# Substitutions in a nanobody against a DUF1344 protein

The target was a DUF1344 domain-containing protein from Phyllobacteriaceae, possibly just one domain of it.

Target sequence: MRKYIAATAIVLALASVNGAFAKDLKATVKKVDALTSSVTLDSGQTVKLPAGVKAASLKAGDKVLVTYSTDAAGKTTVQSIKPSK

Starting nanobody: QVQLVESGGGLVQPGGSLRLSCAASGSISRYSVRGWYRQAPGKQRELVAHITYDGDAKYADSVKGRFTISRDNAKNTVYLQMNSLKPEDTAVYYCNEERFPPGPASPGGLNIYYSWGQGTQVTVSS

Computed backbone of the complex, before any changes:
């Protein structure tokens, strides 16, 4: 079984490798597309839902906190999309 | 389109304080995220602090309790108050802005346009 807590802990440690921390973006959901597993934010940007985030858990008008990180090579990863105030 | 200008760097003794400013020209986006990064000689640029448009701030562990990021949206300016400075804080400090343009993001990620200032030197030395 390759999805135990140790693998999750390694991912979290890698997200903070350079003393960096994940950054947050507050946004409002404009549209959800369950067929493509994506969300369009009110900025107009369409973001693919990360693993573990269900399209059914989001709806237009929801305020969300998008947690993301950028590695030293400039690659950006969305880690989570969660309800926010 | 945004120009960022840092100021407030300088030479300070260990334990001293400095306040950096980052004035931005051009339009403000409510989706922008502003931050401070630093780069010491021979090291990669590292994120020090960032702040959302509505003022939520986060910090690198190495500076928590000593540095405070803030913003004044009326002046389109972001600040970094640096207290209890140590020699290891010596670096060029860059402010930035991240914008999130309309359209599809890259697979698994966000599409981010970065704007950077030219940097301000902070030197902590006896």
């Amino acid at each position: 079984m390759r999805k135990y807590i140790a693998a999750t802990a390694i991912v979290l440690a890698l997200a903070s490798v350079n003393g960096a921390f994940a950054k947050d973006l507050k946004a409002t959901v404009k549209k959800v597309d369950a067929l493509t597993s994506s969300v369009t934010l009110d900025s107009g940007q369409t973001v693919k839902l990360p693993a573990g985030v269900k399209a059914a858990s989001l709806k237009a008008g929801d305020k969300v906190l998008v947690t993301y990180s950028t590695d030293a090579a400039g690659k950006t990863t969305v880690q989570s999309i969660k309800p926010s105030k | 389109q945004v120009q960022l200008v840092e100021s407030g760097g300088g030479l300070v003794q260990p334990g001293g304080s400095l306040r950096l400013s980052c004035a931005a020209s051009g339009s403000i986006s409510r989706y922008s995220v502003r931050g401070w990064y630093r780069q010491a000689p021979g090291k990669q640029r590292e994120l020090v602090a960032h702040i959302t448009y509505d003022g939520d701030a986060k910090y690198a562990d190495s500076v928590k309790g000593r540095f405070t990021i803030s913003r004044d949206n009326a002046k389109n300016t972001v600040y970094l108050q640096m207290n209890s400075l140590k020699p290891e804080d010596t670096a060029v400090y860059y402010c930035n802005e991240e914008r999130f343009p309309p359209g599809p993001a890259s697979p698994g990620g966000l599409n981010i346009y970065y704007s950077w200032g030219q940097g301000t030197q902070v030197t902590v030395s006896s």

The site consisted mostly of strands, spanning target residues F21 to K26, D42 to K48, and a patch including Y68 and K75 to V78. Numbering runs sequentially along each chain, without an antibody scheme.

Nothing here was measured: every structure and outcome is a prediction. Each design was compared with the incumbent, the best design so far, and its substitutions were carried forward only if it took over.

## Y31N + K58M + P102Q

For this binder, Y31N + K58M + P102Q was predicted to hinder binding greatly. Originally, binder Y31 hydrogen-bonded to target D42, K58 formed a salt bridge with target D24, and P102 rested against target G44. The variant could not be placed reliably, and no single substitution could be blamed.

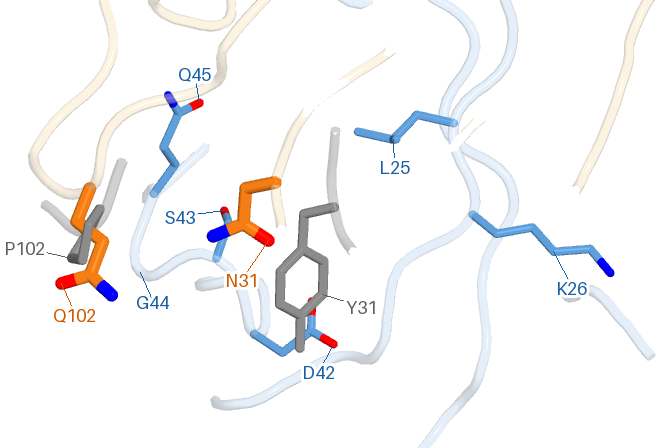
Y31N and P102Q near target D42, S43 and G44, with old side chains gray, new ones orange and target residues blue. Dashes in these pictures mark polar contacts in a single prediction; the text goes by what most predictions agree on, which may be fewer bonds.

## P107V

With P107V, the nanobody was expected to bind less strongly. This CDR3 proline had no consistent target contact, and valine only grazed target K75. The contacts did not explain the loss, though proline's rigidity may have helped shape the loop.

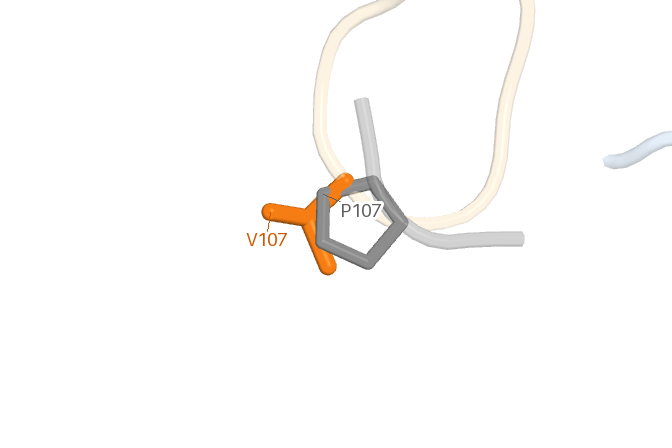
P107V, with no target residue close enough to be drawn.

## L110T

L110T: a far worse predicted binder. The CDR3 leucine had nestled against target V47, Y68 and V78, and with threonine no dependable complex emerged. A shorter, more polar side chain probably could not fill this hydrophobic patch.

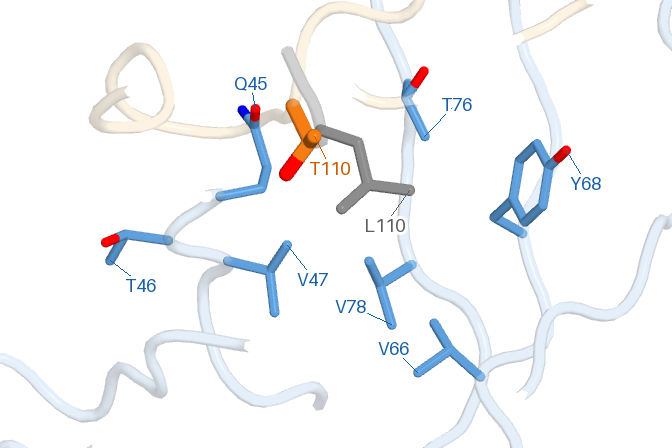
L110T beside target V47, Y68 and V78.

## D56Q + L110H + I112V

D56Q + L110H + I112V greatly hindered predicted binding, leaving the pose uncertain. Binder D56 had paired with target K26, while L110 and I112 both touched target Y68. Polar histidine at 110 was a plausible culprit, echoing threonine, but it was not tested alone.

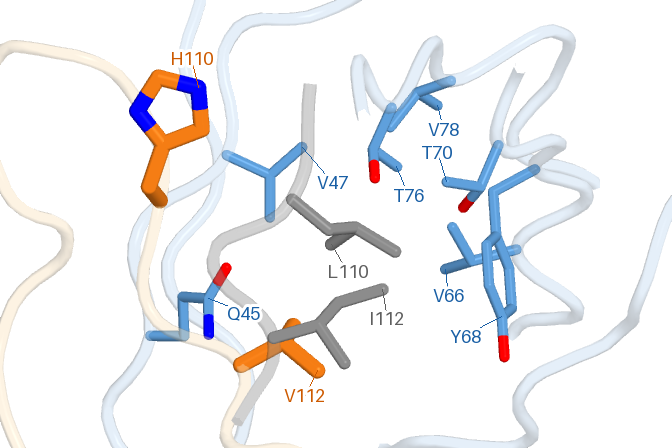
L110H and I112V laid onto the earlier design's pose, near target V47, Y68, T76 and V78.

## D54N + Y59F + G103A

Given D54N + Y59F + G103A, the nanobody was predicted to bind less strongly. In CDR2, D54 had leaned on target K26 and Y59 had brushed target F21. The backbone of CDR3's G103 had hydrogen-bonded to target G44 and T46, where even a methyl group might intrude. With no trustworthy pose, the cause stayed open.

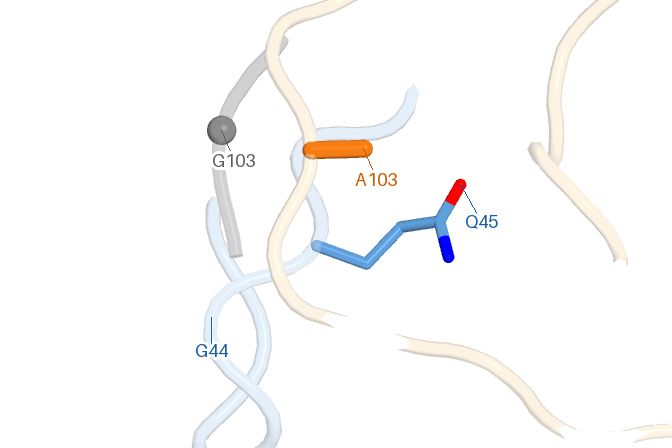
G103A beside target G44 and Q45.

## V33N

V33N: a better predicted binder, and the new incumbent. The CDR1 valine had touched target L25, whereas asparagine hydrogen-bonded to the target's D24 backbone and to Y68. Its amide apparently satisfied polar groups that valine could not, outweighing a lost contact between binder L110 and target V47.

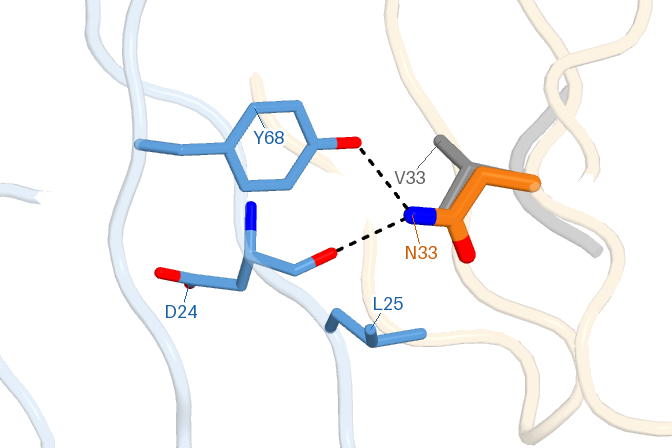
V33N among target D24, L25 and Y68.

## E98I

For this binder, E98I was computed to hinder binding severely. The CDR3 glutamate had formed a salt bridge with target K23 and a hydrogen bond to Y68. Isoleucine can make neither, which probably explains why no reliable pose remained.

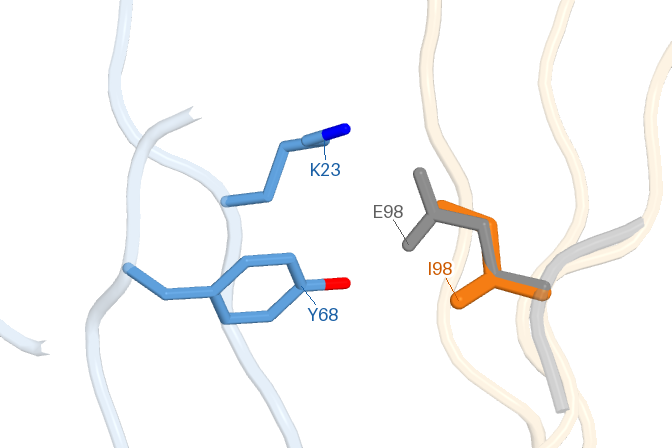
E98I laid onto the earlier design's pose, with target K23 and Y68.

## F100N

Carrying F100N, the nanobody was expected to bind far less strongly. The CDR3 phenylalanine had lain against target L25 and Y68. Asparagine kept L25 and hydrogen-bonded to target S43 and Q45, but left Y68. Binder N33 also lost its bond to Y68, and G108 its backbone bond to target V78. New polar contacts seemed a poor exchange for the aromatic ring.

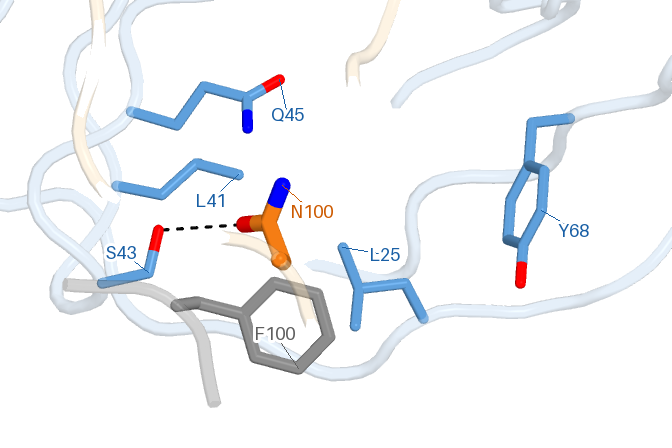
F100N with target L25, S43, Q45 and Y68.

## N33Q + H50L + S106H

N33Q + H50L + S106H: a worse predicted binder, in a shifted pose. Glutamine at 33 still reached target Y68 but missed the D24 backbone. Leucine at 50, in CDR2, retained target K23 while giving up F21 and histidine's own bond to the D24 backbone. H106 bonded to the target's T76 backbone, which apparently did not compensate.

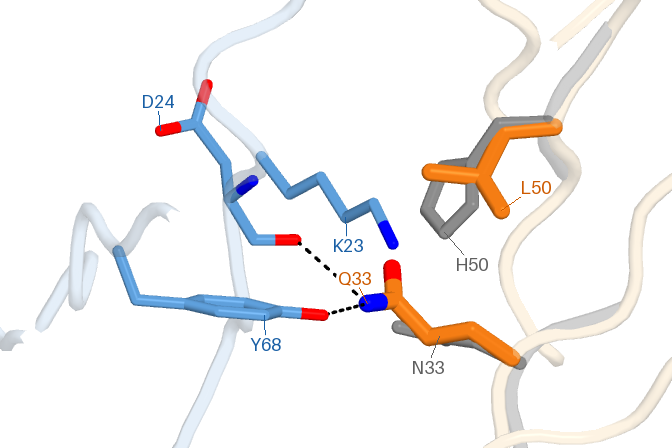
N33Q and H50L near target K23, D24 and Y68, with the old binder laid onto the new pose.

## Y31Q + N33S + G103L

Y31Q + N33S + G103L sharply hindered predicted binding. Glutamine at 31 lost tyrosine's contacts, including those with target D42 and S43. Serine at 33 only skimmed target D24, and leucine at 103 lost the backbone bonds to target G44 and T46. Any of these losses could have contributed.

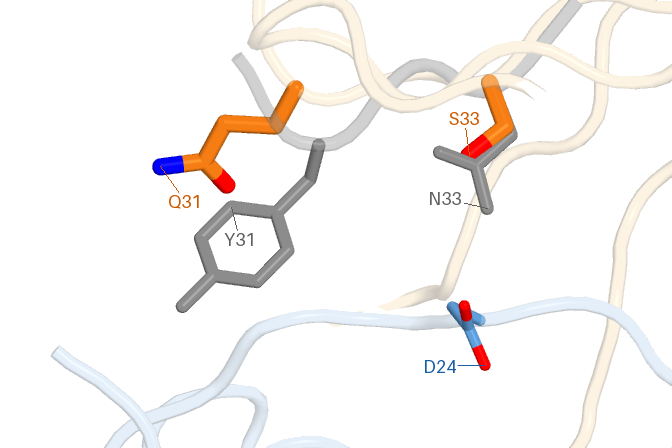
Y31Q and N33S with target D24, the old binder laid onto the new pose.

## K58D

Edited by K58D, the nanobody was predicted to bind far less strongly. The CDR2 lysine had formed a salt bridge with target D24 and hydrogen-bonded to the A22 backbone. Aspartate still touched target F21 but put a negative charge beside D24, probably turning attraction into repulsion.

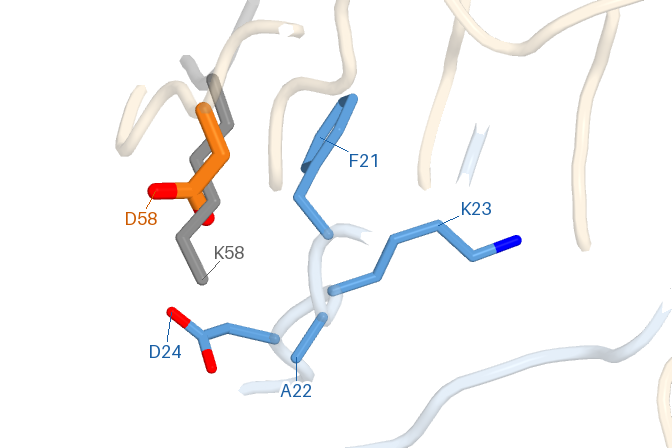
K58D near target F21, A22 and D24.

## T52N + G109L + I112V

T52N + G109L + I112V: a better predicted binder, which became the incumbent. Leucine at 109 settled against target K75, where glycine had offered only faint contacts nearby, and binder L110 gained a backbone bond to target T76. Valine at 112 kept T76 but released Y68, while asparagine at 52 loosened contact with target D24. Leucine against lysine's hydrocarbon stem may have helped, but this design could not apportion credit.

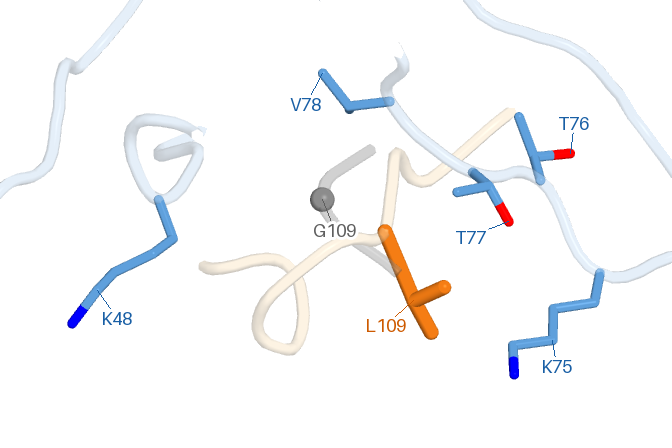
G109L near target K75, T76 and V78.

## F100L + G103Y + A105H

For this binder, F100L + G103Y + A105H was predicted to hinder binding heavily. Leucine at 100 touched target L25 and S43 but, like asparagine, lost Y68. Tyrosine at 103 and histidine at 105 made no lasting contact, and the backbone bonds to target G44 and T46 vanished. Bulky side chains may have pushed this stretch of CDR3 off the strand.

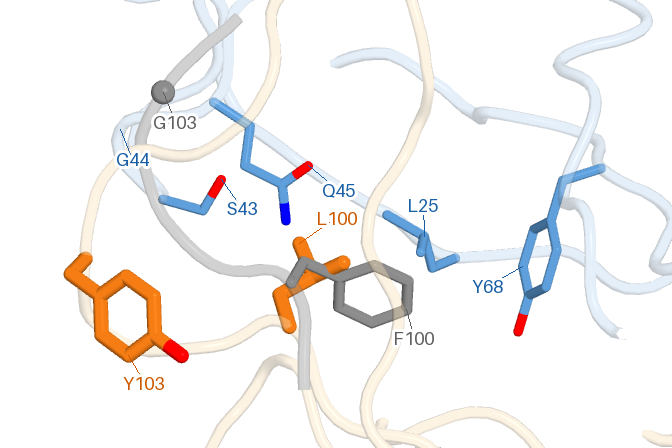
F100L and G103Y near target L25, G44, Q45 and Y68.

## Y53S

With Y53S, the nanobody was expected to bind more strongly, and this design took over as incumbent. The CDR2 tyrosine had no stable target contact, and serine merely brushed target K26. Binder F100 gained a backbone bond to target S43, while D56 lost its salt bridge to K26. These contacts offered no clear explanation, though shedding bulk may have let the loops settle.

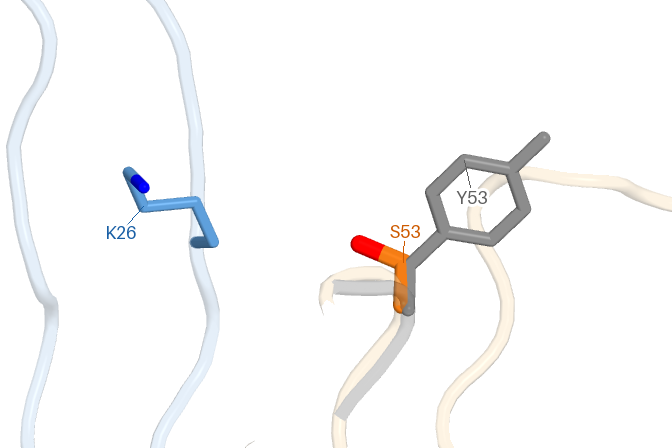
Y53S near target K26, with the old binder laid onto the new pose.

## G108F

G108F: a far worse predicted binder. Phenylalanine kept glycine's backbone bond to target V78 and added contacts with K48 and P50. However, binder G103 and A105 lost their backbone bonds to target G44 and T46. Accommodating the ring probably distorted CDR3.

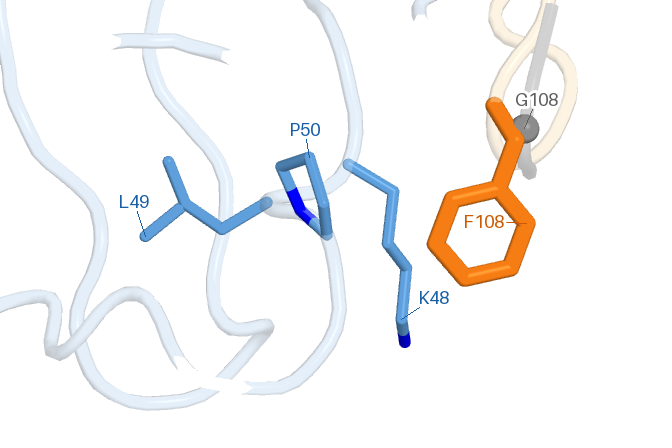
G108F beside target K48, L49 and P50.

## V112I

For this binder, V112I hindered predicted binding. Restoring isoleucine kept target T76 and regained Y68, and other CDR3 contacts appeared too, so the contacts did not explain the decline. The reversal did show that valine was favored in this background.

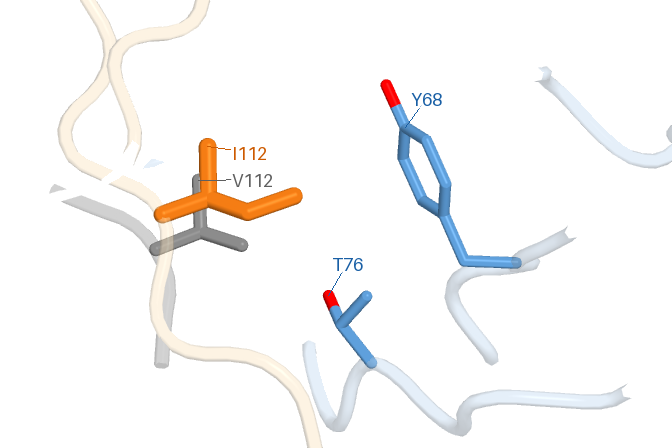
V112I beside target Y68 and T76.

## The final design

The best design carried V33N + T52N + Y53S + G109L + I112V. It was predicted to bind far better than the starting nanobody, with a confidently modelled interface.

Final sequence: QVQLVESGGGLVQPGGSLRLSCAASGSISRYSNRGWYRQAPGKQRELVAHINSDGDAKYADSVKGRFTISRDNAKNTVYLQMNSLKPEDTAVYYCNEERFPPGPASPGLLNVYYSWGQGTQVTVSS

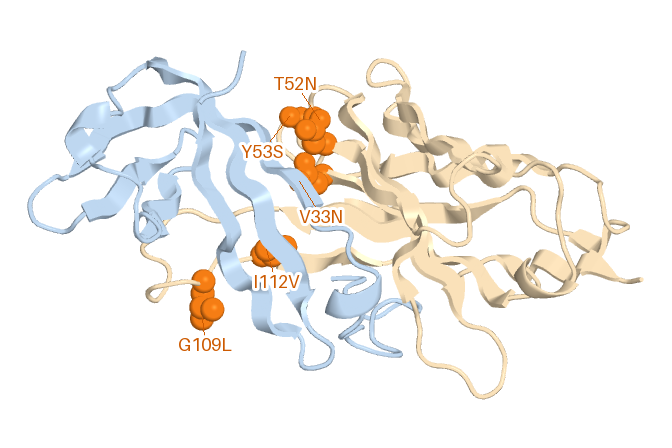
The whole final complex, target pale blue and binder pale orange, with side chains that differ from the start as orange spheres.

## What this target wants

The predictions favored complementary charges along the first strand: binder E98 against target K23, and binder K58 against target D24. Short, polar N33 linked the target's D24 backbone to Y68, while binder L47 and H50 covered target F21 and K23.

Around target Y68, they favored aromatic F100 and hydrophobic L110, with the modest V112 against target T76. Binder L109 on target K75 belonged to a successful combination, and small S53 was preferred to tyrosine.

CDR3 also held on through its backbone, with G103 and A105 bonding to the target's G44 to T46 stretch and G108 to V78. The predictions favored keeping these residues small and P107 intact, although 103 and 105 were changed only in combinations. They argued against a negative charge at 58, losing the carboxylate at 98, polar replacements at 100 or 110, and extra contacts bought at the cost of the loop's backbone bonds.